The target is a HEAT repeat domain-containing protein from Streptomyces.

Target sequence: MSRQLAEVEIARTRWEDFRTLGARADGVPDALRRLLAAGGEDEAMGAYWDLENVVVVQGQLHSAALPTVSVLLAGLLDELSADARDLVLELLQQIVMGESDRDEAALGNTDLGDRCREAARAGLWLVYRELGTRRRETAEAILERIEDDKPRLAAYLAGVRGK

Starting minibinder sequence: MEELKERLKRVAYRHMKKNWGNYPIRSALTWIGDGLMHPEEDTPEGMREALEEAEEEAPSVKGLSEEDLEEAVEELRREIEEAAS

This is the structural model for those sequences.
Amino acid sequence: MSRQLAEVEIARTRWEDFRTLGARADGVPDALRRLLAAGGEDEAMGAYWDLENVVVVQGQLHSAALPTVSVLLAGLLDELSADARDLVLELLQQIVMGESDRDEAALGNTDLGDRCREAARAGLWLVYRELGTRRRETAEAILERIEDDKPRLAAYLAGVRGK
Amino acid sequence: MEELKERLKRVAYRHMKKNWGNYPIRSALTWIGDGLMHPEEDTPEGMREALEEAEEEAPSVKGLSEEDLEEAVEELRREIEEAAS
Repeated sequence: MSRQLAEVEIARTRWEDFRTLGARADGVPDALRRLLAAGGEDEAMGAYWDLENVVVVQGQLHSAALPTVSVLLAGLLDELSADARDLVLELLQQIVMGESDRDEAALGNTDLGDRCREAARAGLWLVYRELGTRRRETAEAILERIEDDKPRLAAYLAGVRGK
Repeated sequence: MEELKERLKRVAYRHMKKNWGNYPIRSALTWIGDGLMHPEEDTPEGMREALEEAEEEAPSVKGLSEEDLEEAVEELRREIEEAAS
């Protein structure tokens, strides 16, 4: 099975309309492709650093983070190596924890954090699925930020821990 | 400076791999790495300052994880100092 869903999302996005730290989002599509295609830990981590510190920097979101959420969710629907899936979820967690960078806010984009969290809610159940995997801690952190139904979250967390 | 940044990414990356099952360390290393990629001055001294600020502001890591994080930070510091000499 190819990585067709994530590639559709990448190709349909006008990356030139988005920014990264100090630049346009020109490198983001290729970095996303490398992350999603990574067959092992070294490849996945290398691609991760070409996205982390680029679309999100110490919790400060640049506008390219927003379409990146959609690509990551599409990627979670595709077949990924375990290492790629680890770092897709890691990057998603960094993005949903973030808030608009100062320069983005100066341009009027004051709500990138809320927008990224809302976009991530489209994949809520993809994150819930990870509660049963080695990515559980990352999934919990994401759910704390994007799941508005706190009683539901509490119920699922109790079930995973053996209740 | 780009060469130094690449070496620092590799150091952070190696320690993240070493501590793969430990989210708090990975989170702290991500924070620190972000700081090192964007120093206020693009010089080894600027990177030293970025490391000190990022280390101070990084998410807390407790217990045995503190020692592993300190090891990573010391290696990052060593790379920066070698580039300054």

Every structure and outcome below is a computed prediction, with nothing measured in the lab.

The first mutant is W20R, and the takeaway is that predicted binding deteriorates. From a binder loop, W20 rests against the target's M45, D86 and L87 and hydrogen-bonds to D86. Arginine forms a salt bridge with D86, but gives up the nonpolar contacts and sits near the target's similarly charged R134. The binder also shifts its pose. The salt bridge apparently cannot repay these costs, so the starting design remains the template for the next mutation.

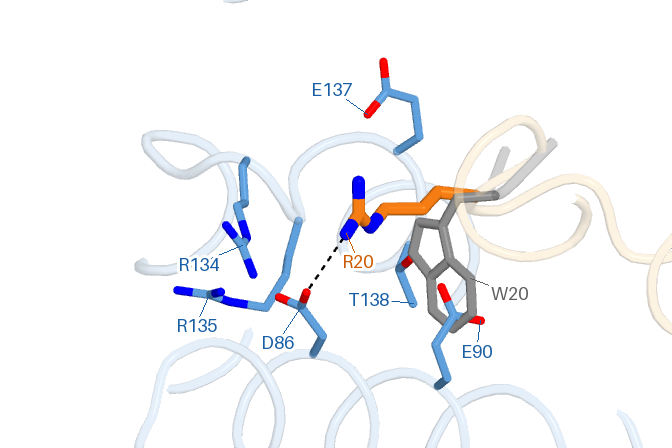
W20R near target D86, E90 and R134, with the old binder laid onto the new pose, the old side chain in gray, the new one in orange and target residues in blue. Throughout, dashed lines are the polar contacts of just the one model drawn; a bond that most other predictions lack is treated as absent in the text.

The P39A mutant is expected to gain affinity for the target. Neither proline nor alanine makes a lasting target contact from this loop position. Elsewhere, binder Y13 picks up the target's E41 and L87, while binder M16 trades target M45 for E90. Proline restricts the backbone, so removing it may let the helices settle differently. P39A joins the template.

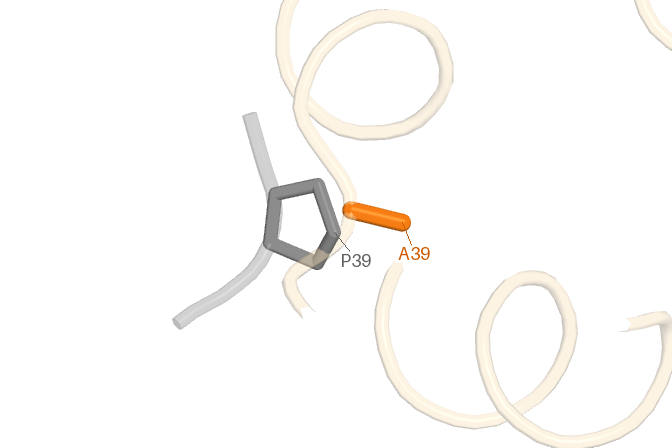
P39A, with no target residue close enough to be drawn.

With K9R, the prediction is a much looser binder than the template. In helix 1, lysine and arginine both lie against the target's W49 and form a salt bridge with its D50. The contacts do not explain the loss, a reminder that keeping the charge does not make a mutation safe. K9 stays.

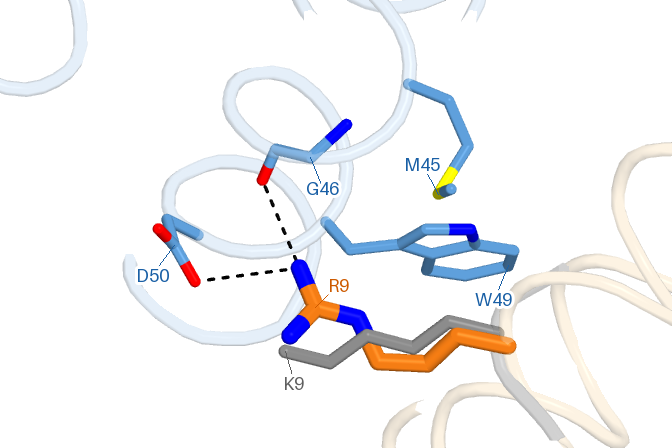
K9R beside target M45, G46, W49 and D50.

For M16G, the takeaway is that modelled binding deteriorates sharply. M16 reaches from helix 1 to the target's E90, whereas the glycine mutant cannot be placed reliably on the target. Glycine removes the side chain and tends to destabilize helices, and either effect could contribute. The template keeps M16.

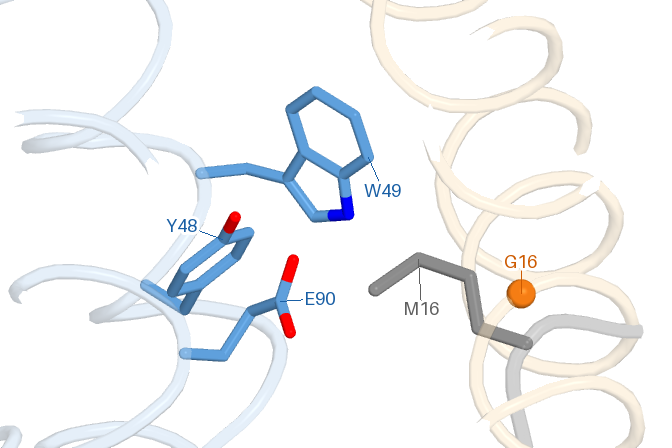
M16G with target Y48, W49 and E90.

The D34H mutant is predicted to lose a great deal of affinity. D34, in helix 2, nestles against the target's N53, V57 and Q58 and hydrogen-bonds to the Q58 backbone. It also lies near the target's negative E52, so removing its charge might look helpful. Yet histidine yields no dependable binding pose, suggesting that the small aspartate's fit and hydrogen bond outweigh any repulsion. The mutation is dropped.

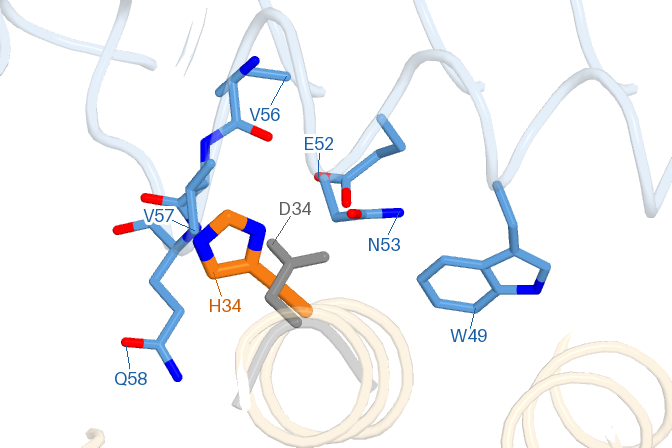
D34H laid onto the earlier design's pose, near target E52, N53, V57 and Q58.

D34Y, at the same position, is computed to bind far more loosely than the template. Tyrosine still touches the target's N53 but loses V57, Q58 and the backbone hydrogen bond. Other contacts rearrange, with binder M16 gaining target W49 and binder R26 losing its hydrogen bond to target T138. The ring is probably too bulky to take aspartate's place, and D34 stays.

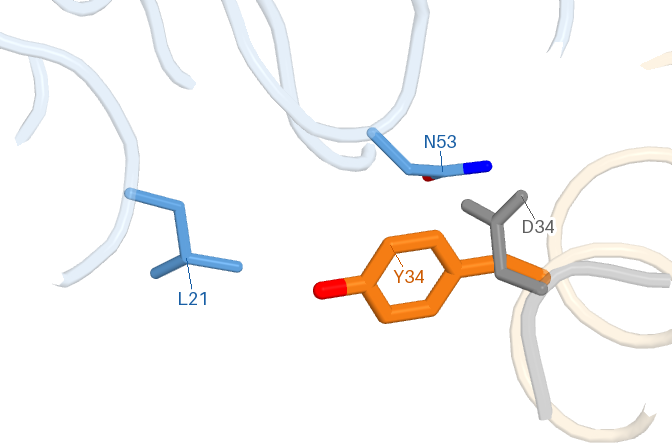
D34Y near target L21 and N53, with the old binder laid onto the new pose.

The takeaway for K9R+R10L is a large deterioration in predicted binding. Both helix 1 positions keep their target partners: W49 and D50 for position 9, and M45 for position 10. Binder K17 also comes near the target's positive R134. Since K9R alone does similar damage, the loss cannot be pinned on R10L. Neither mutation is kept.

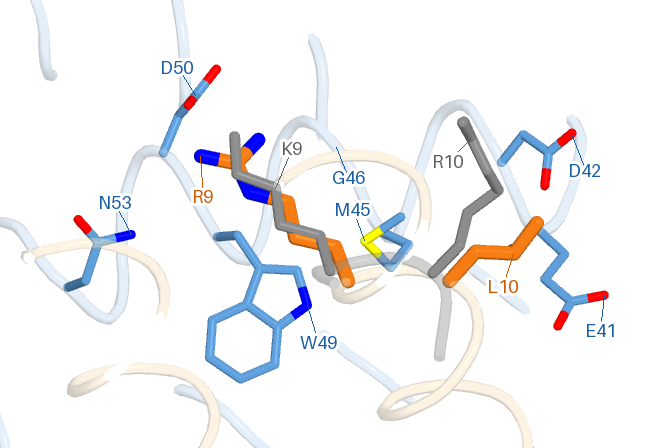
K9R+R10L with target residues including D42, M45, W49 and D50.

The P24K+R48M mutant gains affinity in the prediction. P24, in helix 2, only grazes the target's E137, and lysine there finds no stable partner. Position 48, in helix 3, has none before or after. The gains appear along helix 2, where R26 now leans on target E90 and S27 hydrogen-bonds to target Q94. Replacing proline may help seat that helix, but neither mutation is tested alone, so neither can take the credit. Both enter the template alongside P39A.

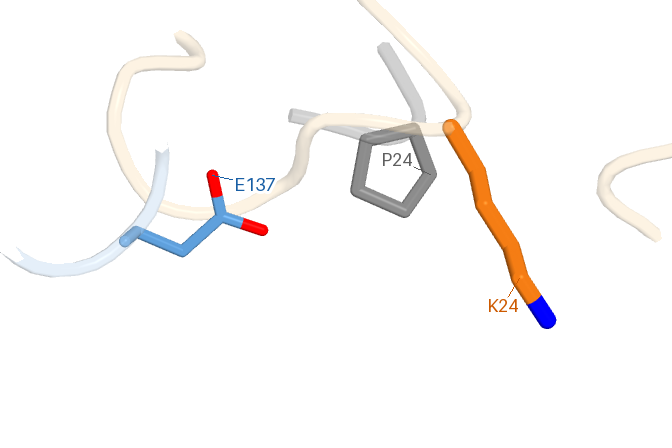
P24K beside target E137.

For K5F+K9R, the computed result is a looser binder than the template. Position 5 in helix 1 makes no persistent target contact as lysine or phenylalanine. In this template K9 touches the target's W49, and arginine keeps that contact while adding a salt bridge to target D50, so the contacts offer no reason for the decline. Its earlier showing makes K9R the likelier cause. The pair is discarded.

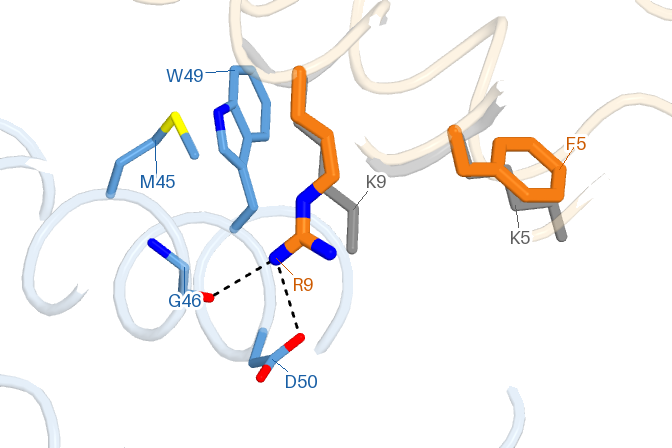
K5F+K9R with target M45, G46, W49 and D50.

With N22D, the takeaway is that predicted binding holds steady. The binder's loop asparagine only brushes the target's E137, and aspartate makes no lasting contact. There seems to be little to lose at this peripheral position, and the template keeps N22.

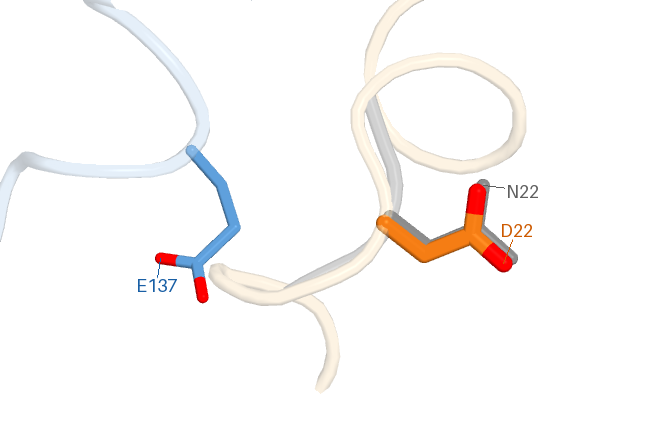
N22D near target E137.

The D34F mutant is expected to lose much of the template's affinity. Phenylalanine meets the target's L21 and N53, but lets go of V57 and Q58, and its side chain cannot supply the hydrogen bond. The binder moves, and its K9 loses target W49 while its Y23 loses a backbone hydrogen bond to target E137. As with histidine and tyrosine, a ring appears ill suited to this site. D34 is retained.

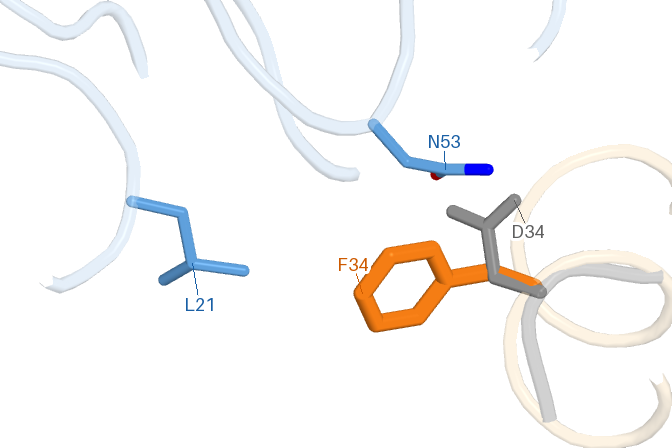
D34F near target L21 and N53, with the old binder laid onto the new pose.

R26S gives a binder predicted to be far looser than the template. From helix 2, R26 forms salt bridges with the target's E90 and E137 and hydrogen bonds with its Q93 and T138. Serine manages only a hydrogen bond to E90, and nearby binder Y23 also loses contacts with target Q93 and E137. Arginine's reach and positive charge probably let it span this acidic patch as a short, neutral side chain cannot. R26 stays.

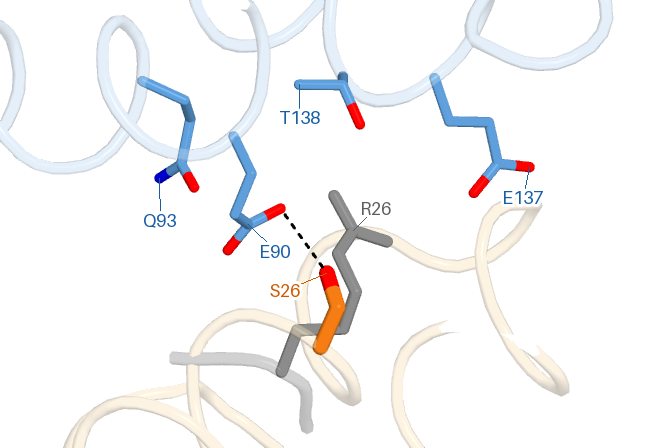
R26S among target E90, Q93, E137 and T138.

The takeaway for K62Y is that modelled binding improves. Lysine at this helix 3 position has no regular target partner, and tyrosine just skims the target's M97. Binder A12 gains target W49 and binder H38 gains target V57, while some contacts with the target's N53 and Q94 disappear. A subtle reseating may be responsible, though this mixed exchange does not clearly explain the gain. K62Y is carried into the template.

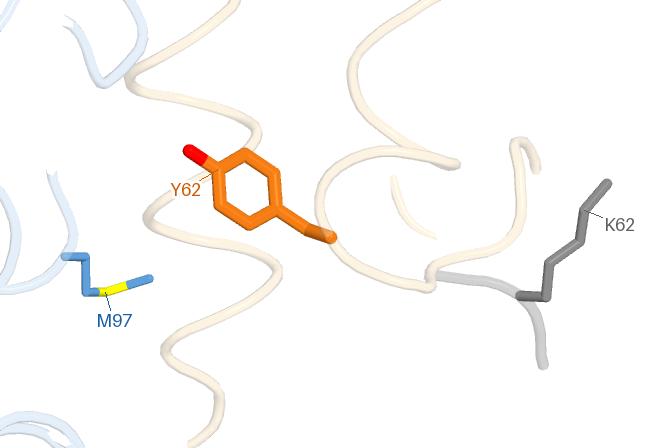
K62Y near target M97, with the old binder laid onto the new pose.

The H38Y mutant is predicted to keep about the template's affinity. H38, in helix 2, lies against the target's L21 and V57 and hydrogen-bonds to the backbone of its N53. Tyrosine preserves all of this and adds some packing against N53. Either polar ring seems able to do the job, and H38 remains.

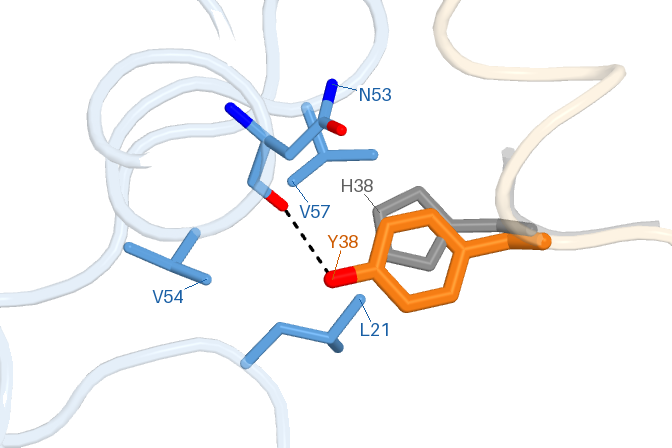
H38Y with target L21, N53, V54 and V57.

M16Y comes out much looser than the template in the prediction. Here the helix 1 methionine fits against the target's Y48 and E90. Tyrosine touches target M45 and E90 and hydrogen-bonds to Y48, but binder Y13 loses target L87 and binder R26 loses its hydrogen bond to target Q93. Taken with M16G, this suggests the site needs filling, but by something more pliable than a ring. M16 stays.

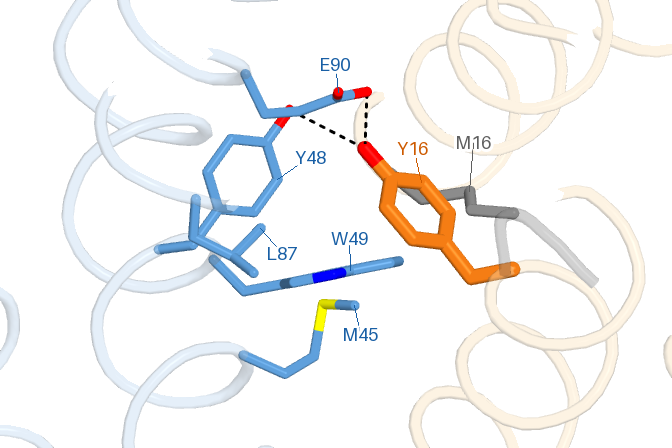
M16Y among target M45, Y48, W49, L87 and E90.

For T30I, the takeaway is that expected binding holds steady. Threonine in helix 2 contacts the target's E52, and isoleucine extends to its E90 and Q94 as well, while binder M16 loses target Y48. Extra nonpolar surface against polar partners may simply bring little benefit. The template keeps T30.

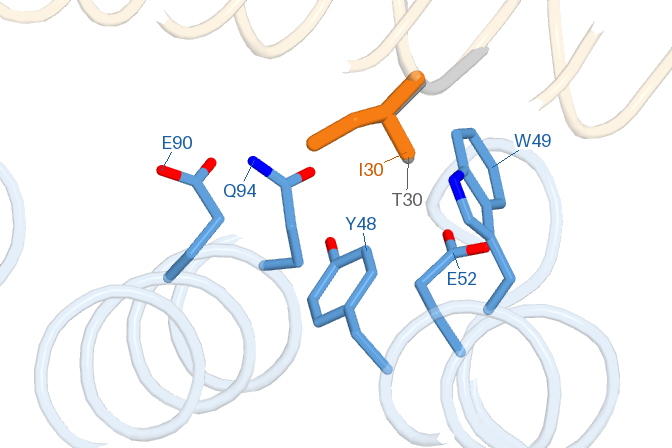
T30I with target Y48, W49, E52, E90 and Q94.

The best design overall is P24K+P39A+R48M+K62Y, which has a confidently modelled interface and is predicted to bind far better than the start.

Final sequence: MEELKERLKRVAYRHMKKNWGNYKIRSALTWIGDGLMHAEEDTPEGMMEALEEAEEEAPSVYGLSEEDLEEAVEELRREIEEAAS

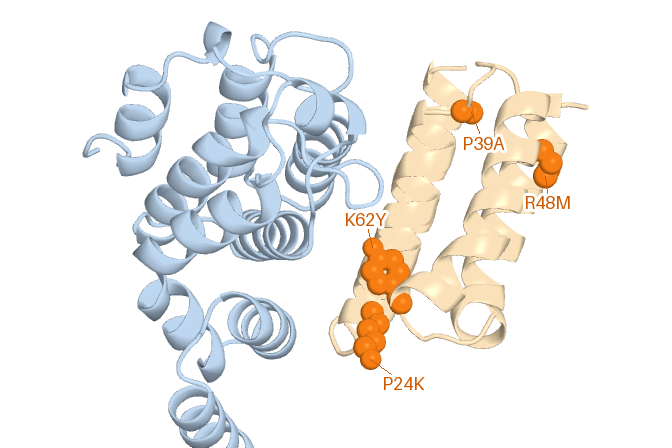
The final complex, with the target in pale blue, the binder in pale orange and the side chains that differ from the start as orange spheres.

Against this target, the predictions favor an interface carried by binder helices 1 and 2. On helix 1, they prefer lysine to arginine at position 9, which joins A12 against target W49. They favor a flexible methionine over glycine or tyrosine at position 16, against target Y48 and E90. Binder Y13 covers target E41, M45 and L87, while binder R10 and K17 pair with the target's acidic D42 and E41. In the following loop, tryptophan is preferred to arginine at position 20, although it is not among the final design's main contacts.

On helix 2, the predictions favor a long, positive arginine at position 26 for target E90 and E137, and a compact aspartate at position 34 for the target's Q58 backbone. Shortening the first to serine or putting a ring in place of the second is best avoided. Binder Y23, S27, W31 and M37 also contact the target, though alternatives are untested. Position 30 accepts threonine or isoleucine, and position 38 histidine or tyrosine. The predicted gains all come from mutants at positions with little or no direct contact, so the favored approach is to preserve the central side chains and vary their surroundings.